Target, a bacterial anti-sigma factor antagonist: MFQEFSVVDNEVQVTLTGSIYVEEATAIRAKLIEYIDQGFRRFVITMQNVDYIDSSGLGVLVAVQKRAVQNGGGVAIKGIQGIVKELFELTRLNKVFEIL

Starting antibody Fv, numbered sequentially along each chain: VH: QVQLVQSGAEVKKPGSSVKVSCKASGGTKRLLEVSWVRQAPGQGLEWMGWIDTYSGRTNYAQKFQGRVIITADESSNTAYMELNSLKSEDTAVYYCAKLDIILDEEELELIFFLGGIWGQGTMVTVSS VL: DIVLTQTPLSLPVSLGDQASISCRSSQSLVDSDGNTQLHWYLQKPGQSPKLLIYKASNRYSGVPDRFSGSGSGTDFTLKISRVEAEDLGVYFCSQSLEYSRQTFGAGTKLELK

Co-folded model of the target and the binder:
Amino acid sequence: MFQEFSVVDNEVQVTLTGSIYVEEATAIRAKLIEYIDQGFRRFVITMQNVDYIDSSGLGVLVAVQKRAVQNGGGVAIKGIQGIVKELFELTRLNKVFEIL
Amino acid sequence: QVQLVQSGAEVKKPGSSVKVSCKASGGTKRLLEVSWVRQAPGQGLEWMGWIDTYSGRTNYAQKFQGRVIITADESSNTAYMELNSLKSEDTAVYYCAKLDIILDEEELELIFFLGGIWGQGTMVTVSS
Amino acid sequence: DIVLTQTPLSLPVSLGDQASISCRSSQSLVDSDGNTQLHWYLQKPGQSPKLLIYKASNRYSGVPDRFSGSGSGTDFTLKISRVEAEDLGVYFCSQSLEYSRQTFGAGTKLELK
């Protein structure tokens, strides 16, 4: 599992690779909360190379979306496919996030 | 809607093992995350453990660590719970329950709970 | 493990009564996102448990509005404004604060006097 974080024009850009289980979700949450606490509110999370995400990972994405919206911004999700796309549709998360 | 159908009642002797199955049918057949919960006669509900049916990752309640094995066969949409070294205190109805994920769009919240879909229960009786 | 303590363990009622069931947690059930991970179930005789209330106060689909949940932190209450015969059974509170570890209260039996 690889995670890359960068900031471009006050937008936090996240690239996630591999599978997201509770351990990965915890690390992702901790890092994104740091950005939220610094006042960032716009996030783009690239998931093209994410093979699987469990309920803890889905929960983290929604929690970050909620915090970003509270700060006046939001989270966009880029590149979901396969079972990850199916999970987004089954949970109706495709209605919560801007899907790029 | 999805239904969870469990294997039939079993009578076992102390020291033996039992394996209960839980199969999803109807609706969306993908199980995702399944928990096993038991209820002894006249007692409350007791969570035993959990499996992510896609990855095979598990967690067990400390009380059952070393005696319970939870597995899944994603291709058949079936989860299994095996309880070893049975004692009379293991006499109970054993339930599988699907983890429900509910999106509250207004509050932007995902809620995870053992929820709207439980199997019918499997009575396991351990007697000498 | 998080311990959930329900009171009373038995609640005799007449039909039409208001009923109130308490659940107390050994620790706060508010997660790091501000969500309260406390749920209520009804188990009728010979049936599997059915979800009534999730996240302390939200009625599950198809649950009549005579059921209401309240509370936060460690103290929670389920109320039934007018008990009907179909409401008889055992009520459980449950917590899901720890993703992979869930616990239940001992139950409160709602029964006719």

All structures and binding outcomes described here were computed by a model, and none was measured in the laboratory.

## Mutant 1

Light Y99->F removed the hydroxyl from a CDR-L3 tyrosine that rested against target S56. Predicted binding was essentially unchanged, and the starting design remained the running best. Phenylalanine kept the contact with target S56, which suggested that the ring was sufficient in this setting.

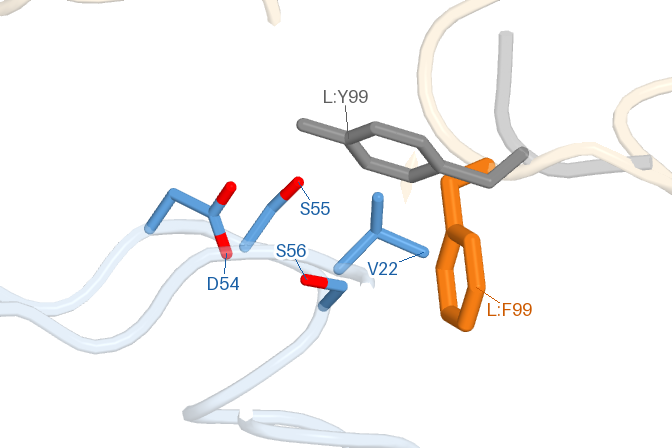
Light Y99->F beside target V22, D54, S55 and S56, with the old side chain in gray, the new one in orange and target residues in blue. In every panel, a dashed line is a polar contact in that particular model; the text follows the consensus of the predictions, so the two can differ.

## Mutant 2

The changes were heavy E33->N / Y54->V / R57->N / L108->V. In CDR-H1, E33 had hydrogen-bonded to target S55. In CDR-H2, Y54 had touched target Y52 and I83, while R57 had met target Y21 and formed a salt bridge with target E23. In CDR-H3, L108 had lain against target K66, V69 and V96.

The calculation strongly disfavored this mutant, and it was dropped. No reliable binding arrangement emerged. Disturbing all three heavy loops probably removed too much support, although no single change could be blamed.

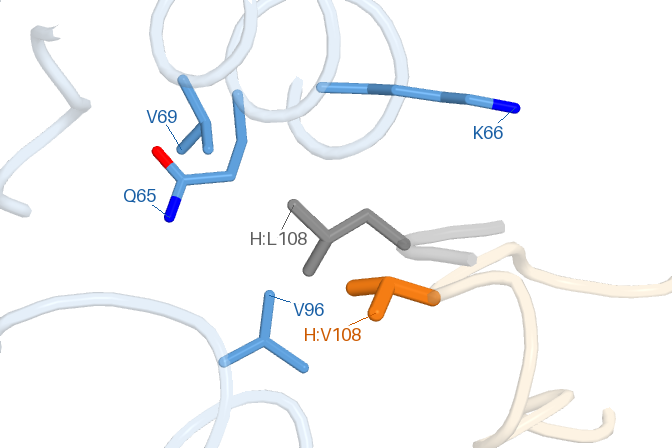
Heavy L108->V with target Q65, K66, V69 and V96.

## Mutant 3

Heavy E33->L / light N35->E replaced the glutamate that bonded to target S55, along with a CDR-L1 residue that had no lasting target contact. Predicted affinity decreased, so neither change was kept. Leucine only grazed target S55. Its side chain cannot form hydrogen bonds, a likely reason for the loss, though the light change was not tested separately.

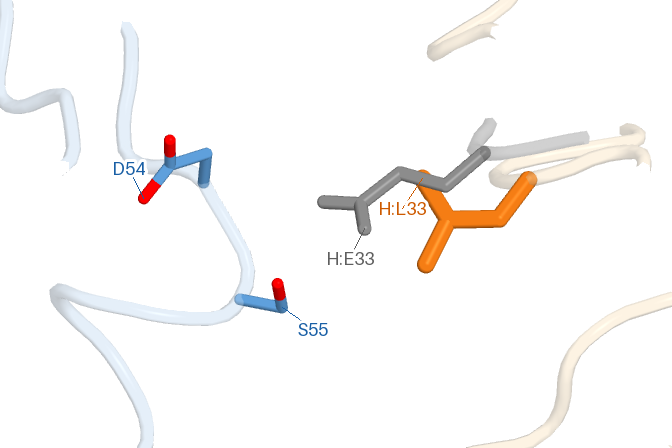
Heavy E33->L with target D54 and S55.

## Mutant 4

Heavy D52->S / L103->F altered CDR-H2 and CDR-H3. The aspartate had packed against and hydrogen-bonded to target Y52, near target D54, and the leucine had nestled among target R92, L93 and V96.

Predicted binding was greatly reduced, and the starting design stood. The model could not place the antibody with confidence. Serine may have been too short, or phenylalanine too bulky for the leucine's site.

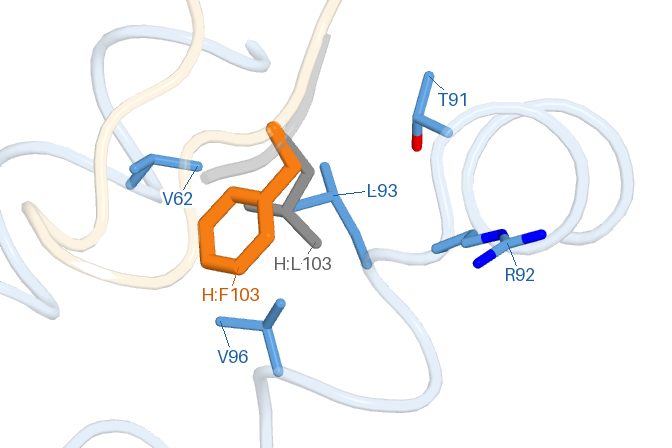
Heavy L103->F with target V62, T91, R92, L93 and V96.

## Mutant 5

This mutant combined heavy R30->K / E105->I / F112->L with light D33->E. Heavy R30, in CDR-H1, had touched target I83 and formed a salt bridge with target E86. In CDR-H3, E105 had paired with target R92, and F112 had covered target S55 and G59. Light D33, in CDR-L1, had paired with target R29.

The mutant was predicted to bind more tightly and became the running best. Heavy K30 kept its salt bridge and reached target L90, heavy I105 had no steady partner, and heavy L112 still met target S55. Light E33 paired with both target R29 and R67. The longer reach of glutamate plausibly helped, but its effect was not isolated.

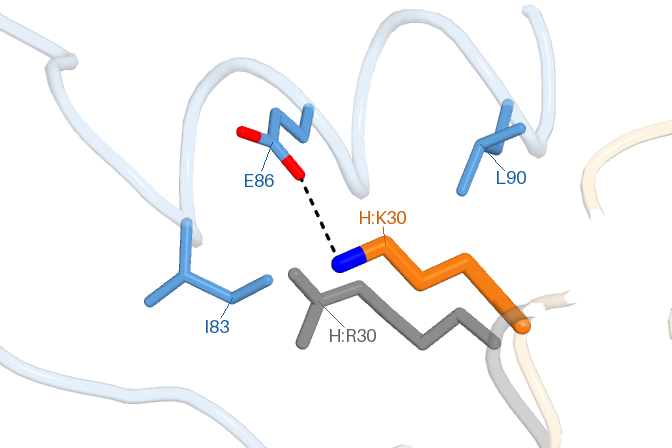
Heavy R30->K with target I83, E86 and L90.

## Mutant 6

Heavy E109->T replaced a CDR-H3 glutamate that formed a salt bridge with target K66. The change was predicted to be harmful and was discarded. Short and uncharged, threonine merely brushed target V62 and K66, so the missing charge pair was the likely cause.

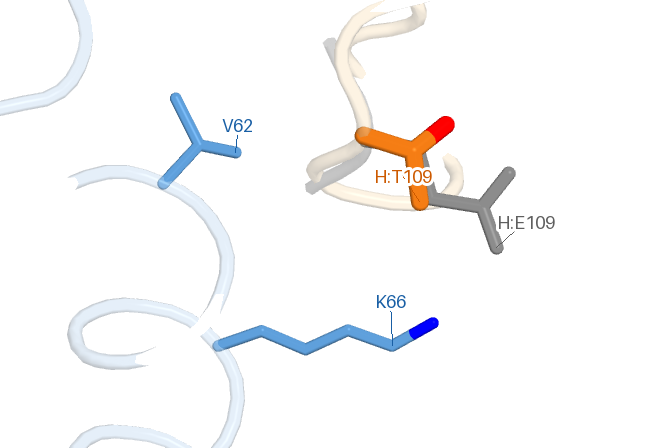
Heavy E109->T with target V62 and K66.

## Mutant 7

Heavy L99->I / I101->L / E109->I, all in CDR-H3, came with light S32->F in CDR-L1. Heavy L99 had grazed target S55, heavy I101 had touched target T91, and heavy E109 had paired with target K66. Light S32 had made a backbone hydrogen bond to target R29.

Predicted binding was reduced, leaving mutant 5 as the running best. Heavy I99 had no steady contact, heavy L101 met target S55 and T91, and light F32 leaned on target R29. Heavy I109 lost the salt bridge, as threonine had, which probably outweighed any added packing.

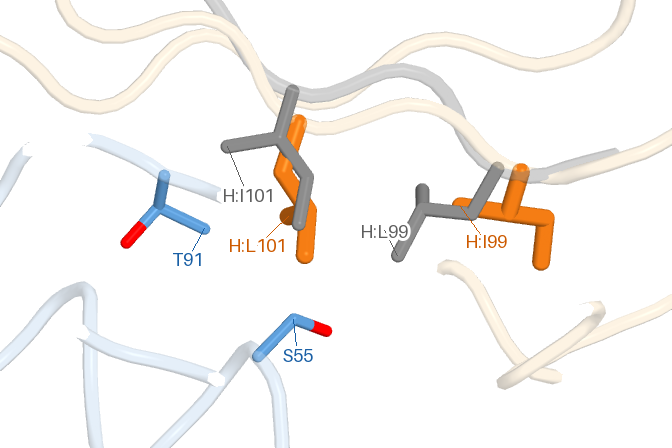
Heavy L99->I / I101->L with target S55 and T91.

## Mutant 8

Heavy L99->I was now made alone, at the position that had lightly touched target S55. Predicted affinity increased, and this became the running best. Isoleucine made no persistent target contact, so the contacts did not explain the gain; its branching may have helped shape the loop. The result pointed to the other changes as the source of mutant 7's loss.

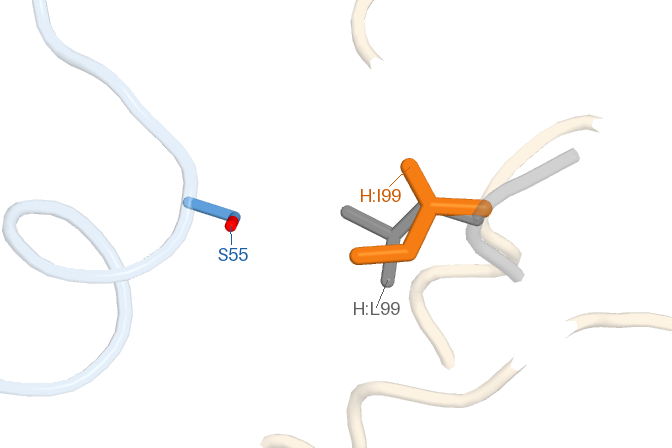
Heavy L99->I with target S55.

## Mutant 9

Heavy D52->N neutralized the aspartate that engaged target Y52 and sat near the like charge of target D54. The calculation disfavored the change, and it was not kept. Asparagine retained the hydrogen bond but no longer packed against target Y52. Relieving the apparent repulsion seemed not to make up for what the aspartate provided.

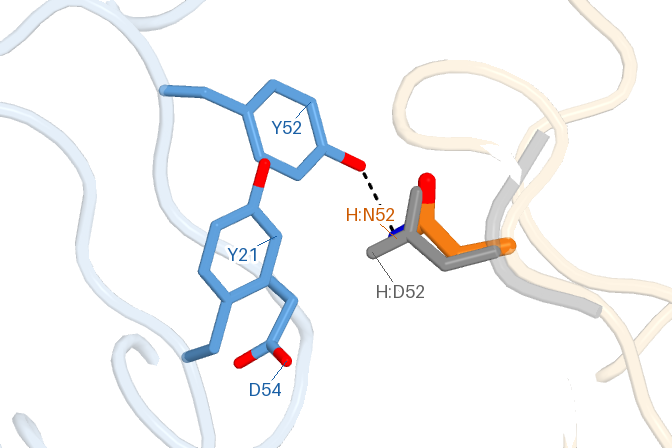
Heavy D52->N with target Y21, Y52 and D54.

## Mutant 10

Heavy D52->E lengthened the same partner of target Y52 while preserving its charge. This was predicted to be harmless but offered no clear gain, so mutant 8 remained the running best. Glutamate kept both the hydrogen bond and the packing, and its charge was no longer close to target D54. Together with mutant 9, this suggested that packing on the tyrosine, or the acid group itself, mattered more than the repulsion.

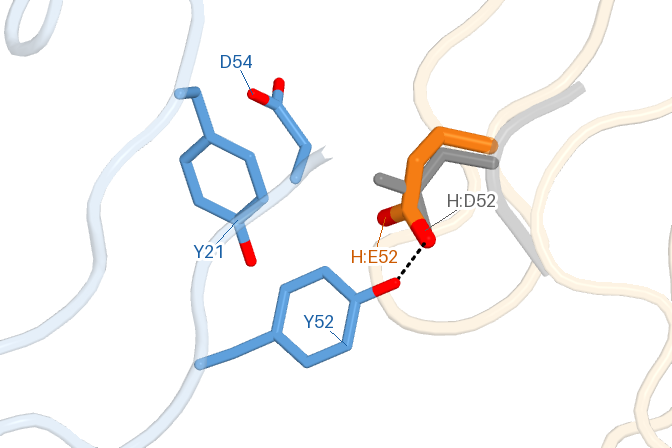
Heavy D52->E with target Y21, Y52 and D54.

## Mutant 11

Heavy S55->M / L108->V were combined with light S32->I / Y99->P. In the running best, heavy S55 in CDR-H2 touched target Y21, and heavy L108 spanned target Q65, K66, V69 and V96. Light S32 grazed target R29, while light Y99 lay against target V22 and S56 and hydrogen-bonded to target S55.

The mutant was predicted to bind more weakly and was set aside. Heavy M55 added contact with target Y52, and light I32 settled against target R29. However, heavy V108 no longer reached target V69 or V96, and light P99 only skimmed target S55. These smaller side chains probably cost more than the others gained.

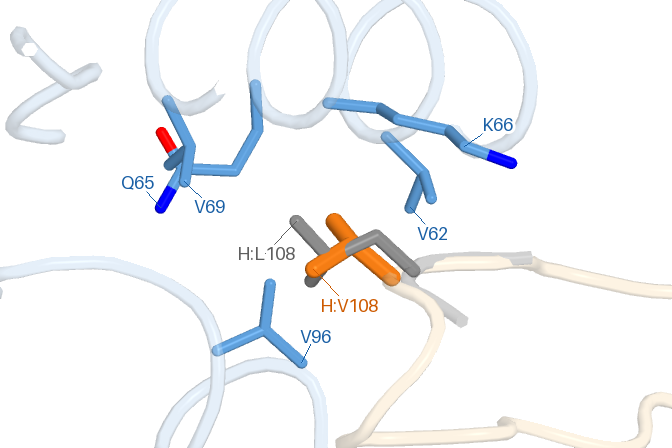
Heavy L108->V with target V62, Q65, K66, V69 and V96.

## Mutant 12

Heavy E33->T / E107->Y / L108->E came with light Y99->N. Heavy E33 and light Y99 had both hydrogen-bonded to target S55. In CDR-H3, E107 had made a backbone hydrogen bond to target K66, and L108 had covered the patch around target V69 and V96.

Predicted affinity decreased sharply, and mutant 8 stayed in place. There was no trustworthy complex to inspect. Placing a charge against valines and disturbing the partners of target S55 were both plausible causes.

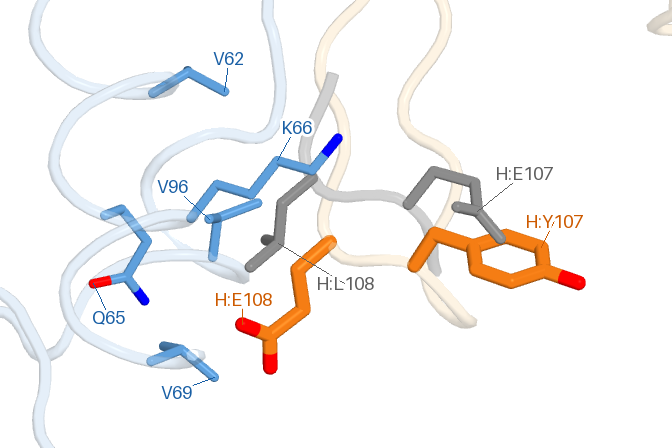
Heavy E107->Y / L108->E with target V62, Q65, K66, V69 and V96.

## Mutant 13

Heavy F113->V shrank a CDR-H3 residue that had no regular contact with the target. The calculation favored it, making this the running best. Valine did not engage the target either, so the contacts gave no explanation. An indirect effect on loop shape was possible.

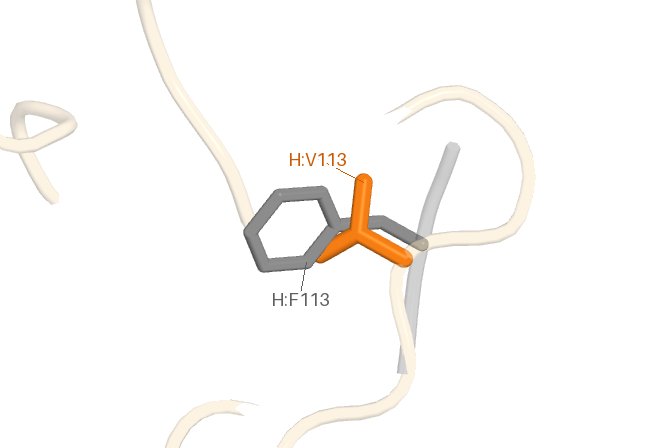
Heavy F113->V, with no target residue near enough to be drawn.

## Mutant 14

Heavy D104->E / light S32->L changed a CDR-H3 residue without a steady target partner and the serine that grazed target R29. Predicted binding was improved, and both changes were kept. Heavy E104 still had no partner, and light L32 only brushed target R29 and R67, but neighboring light E33 gained contact with target A63. CDR-L1 may have seated better, although neither change could be credited alone.

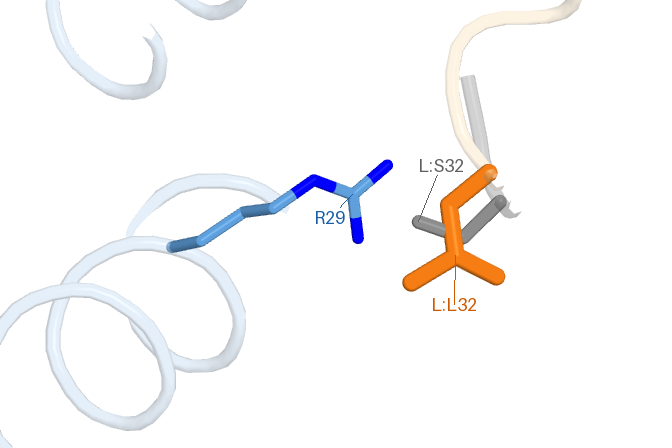
Light S32->L with target R29.

## What the predictions favored

Mutant 14 was the overall best and was predicted to bind far more tightly than the start. It carried heavy R30->K / L99->I / D104->E / E105->I / F112->L / F113->V and light S32->L / D33->E.

Final design: VH: QVQLVQSGAEVKKPGSSVKVSCKASGGTKKLLEVSWVRQAPGQGLEWMGWIDTYSGRTNYAQKFQGRVIITADESSNTAYMELNSLKSEDTAVYYCAKIDIILEIEELELILVLGGIWGQGTMVTVSS VL: DIVLTQTPLSLPVSLGDQASISCRSSQSLVDLEGNTQLHWYLQKPGQSPKLLIYKASNRYSGVPDRFSGSGSGTDFTLKISRVEAEDLGVYFCSQSLEYSRQTFGAGTKLELK

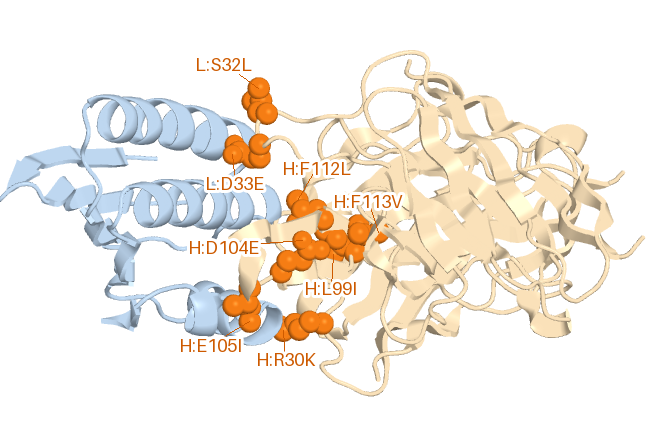
The whole final complex, with the target in pale blue, the binder in pale orange and side chains that differ from the start as orange spheres.

The predictions favored aliphatic CDR-H3 side chains against the target's helices: heavy I101 on target T91, heavy L103 on target L93 and V96, heavy L108 on target Q65, K66 and V69, and heavy L110 on target L58, G59 and V62. Complementary charges accompanied this packing, pairing heavy E109 with target K66, light E33 with target R29 and R67, heavy K30 with target E86, and heavy R57 with target E23.

Target Y52 was best served by an acidic residue at heavy 52, with heavy Y54 alongside. Target S55 took hydrogen bonds from heavy E33 and light Y99, although phenylalanine sufficed at light 99 in the starting design. Away from direct contact, the beta-branched heavy I99 and V113 each improved predicted binding.

The clearest things to avoid were neutral replacements for the acids at heavy 52 and 109. With less certainty, because the changes came in groups, the predictions also argued against replacing heavy E33, enlarging heavy L103, shortening or charging heavy L108, and removing the aromatic ring at light 99.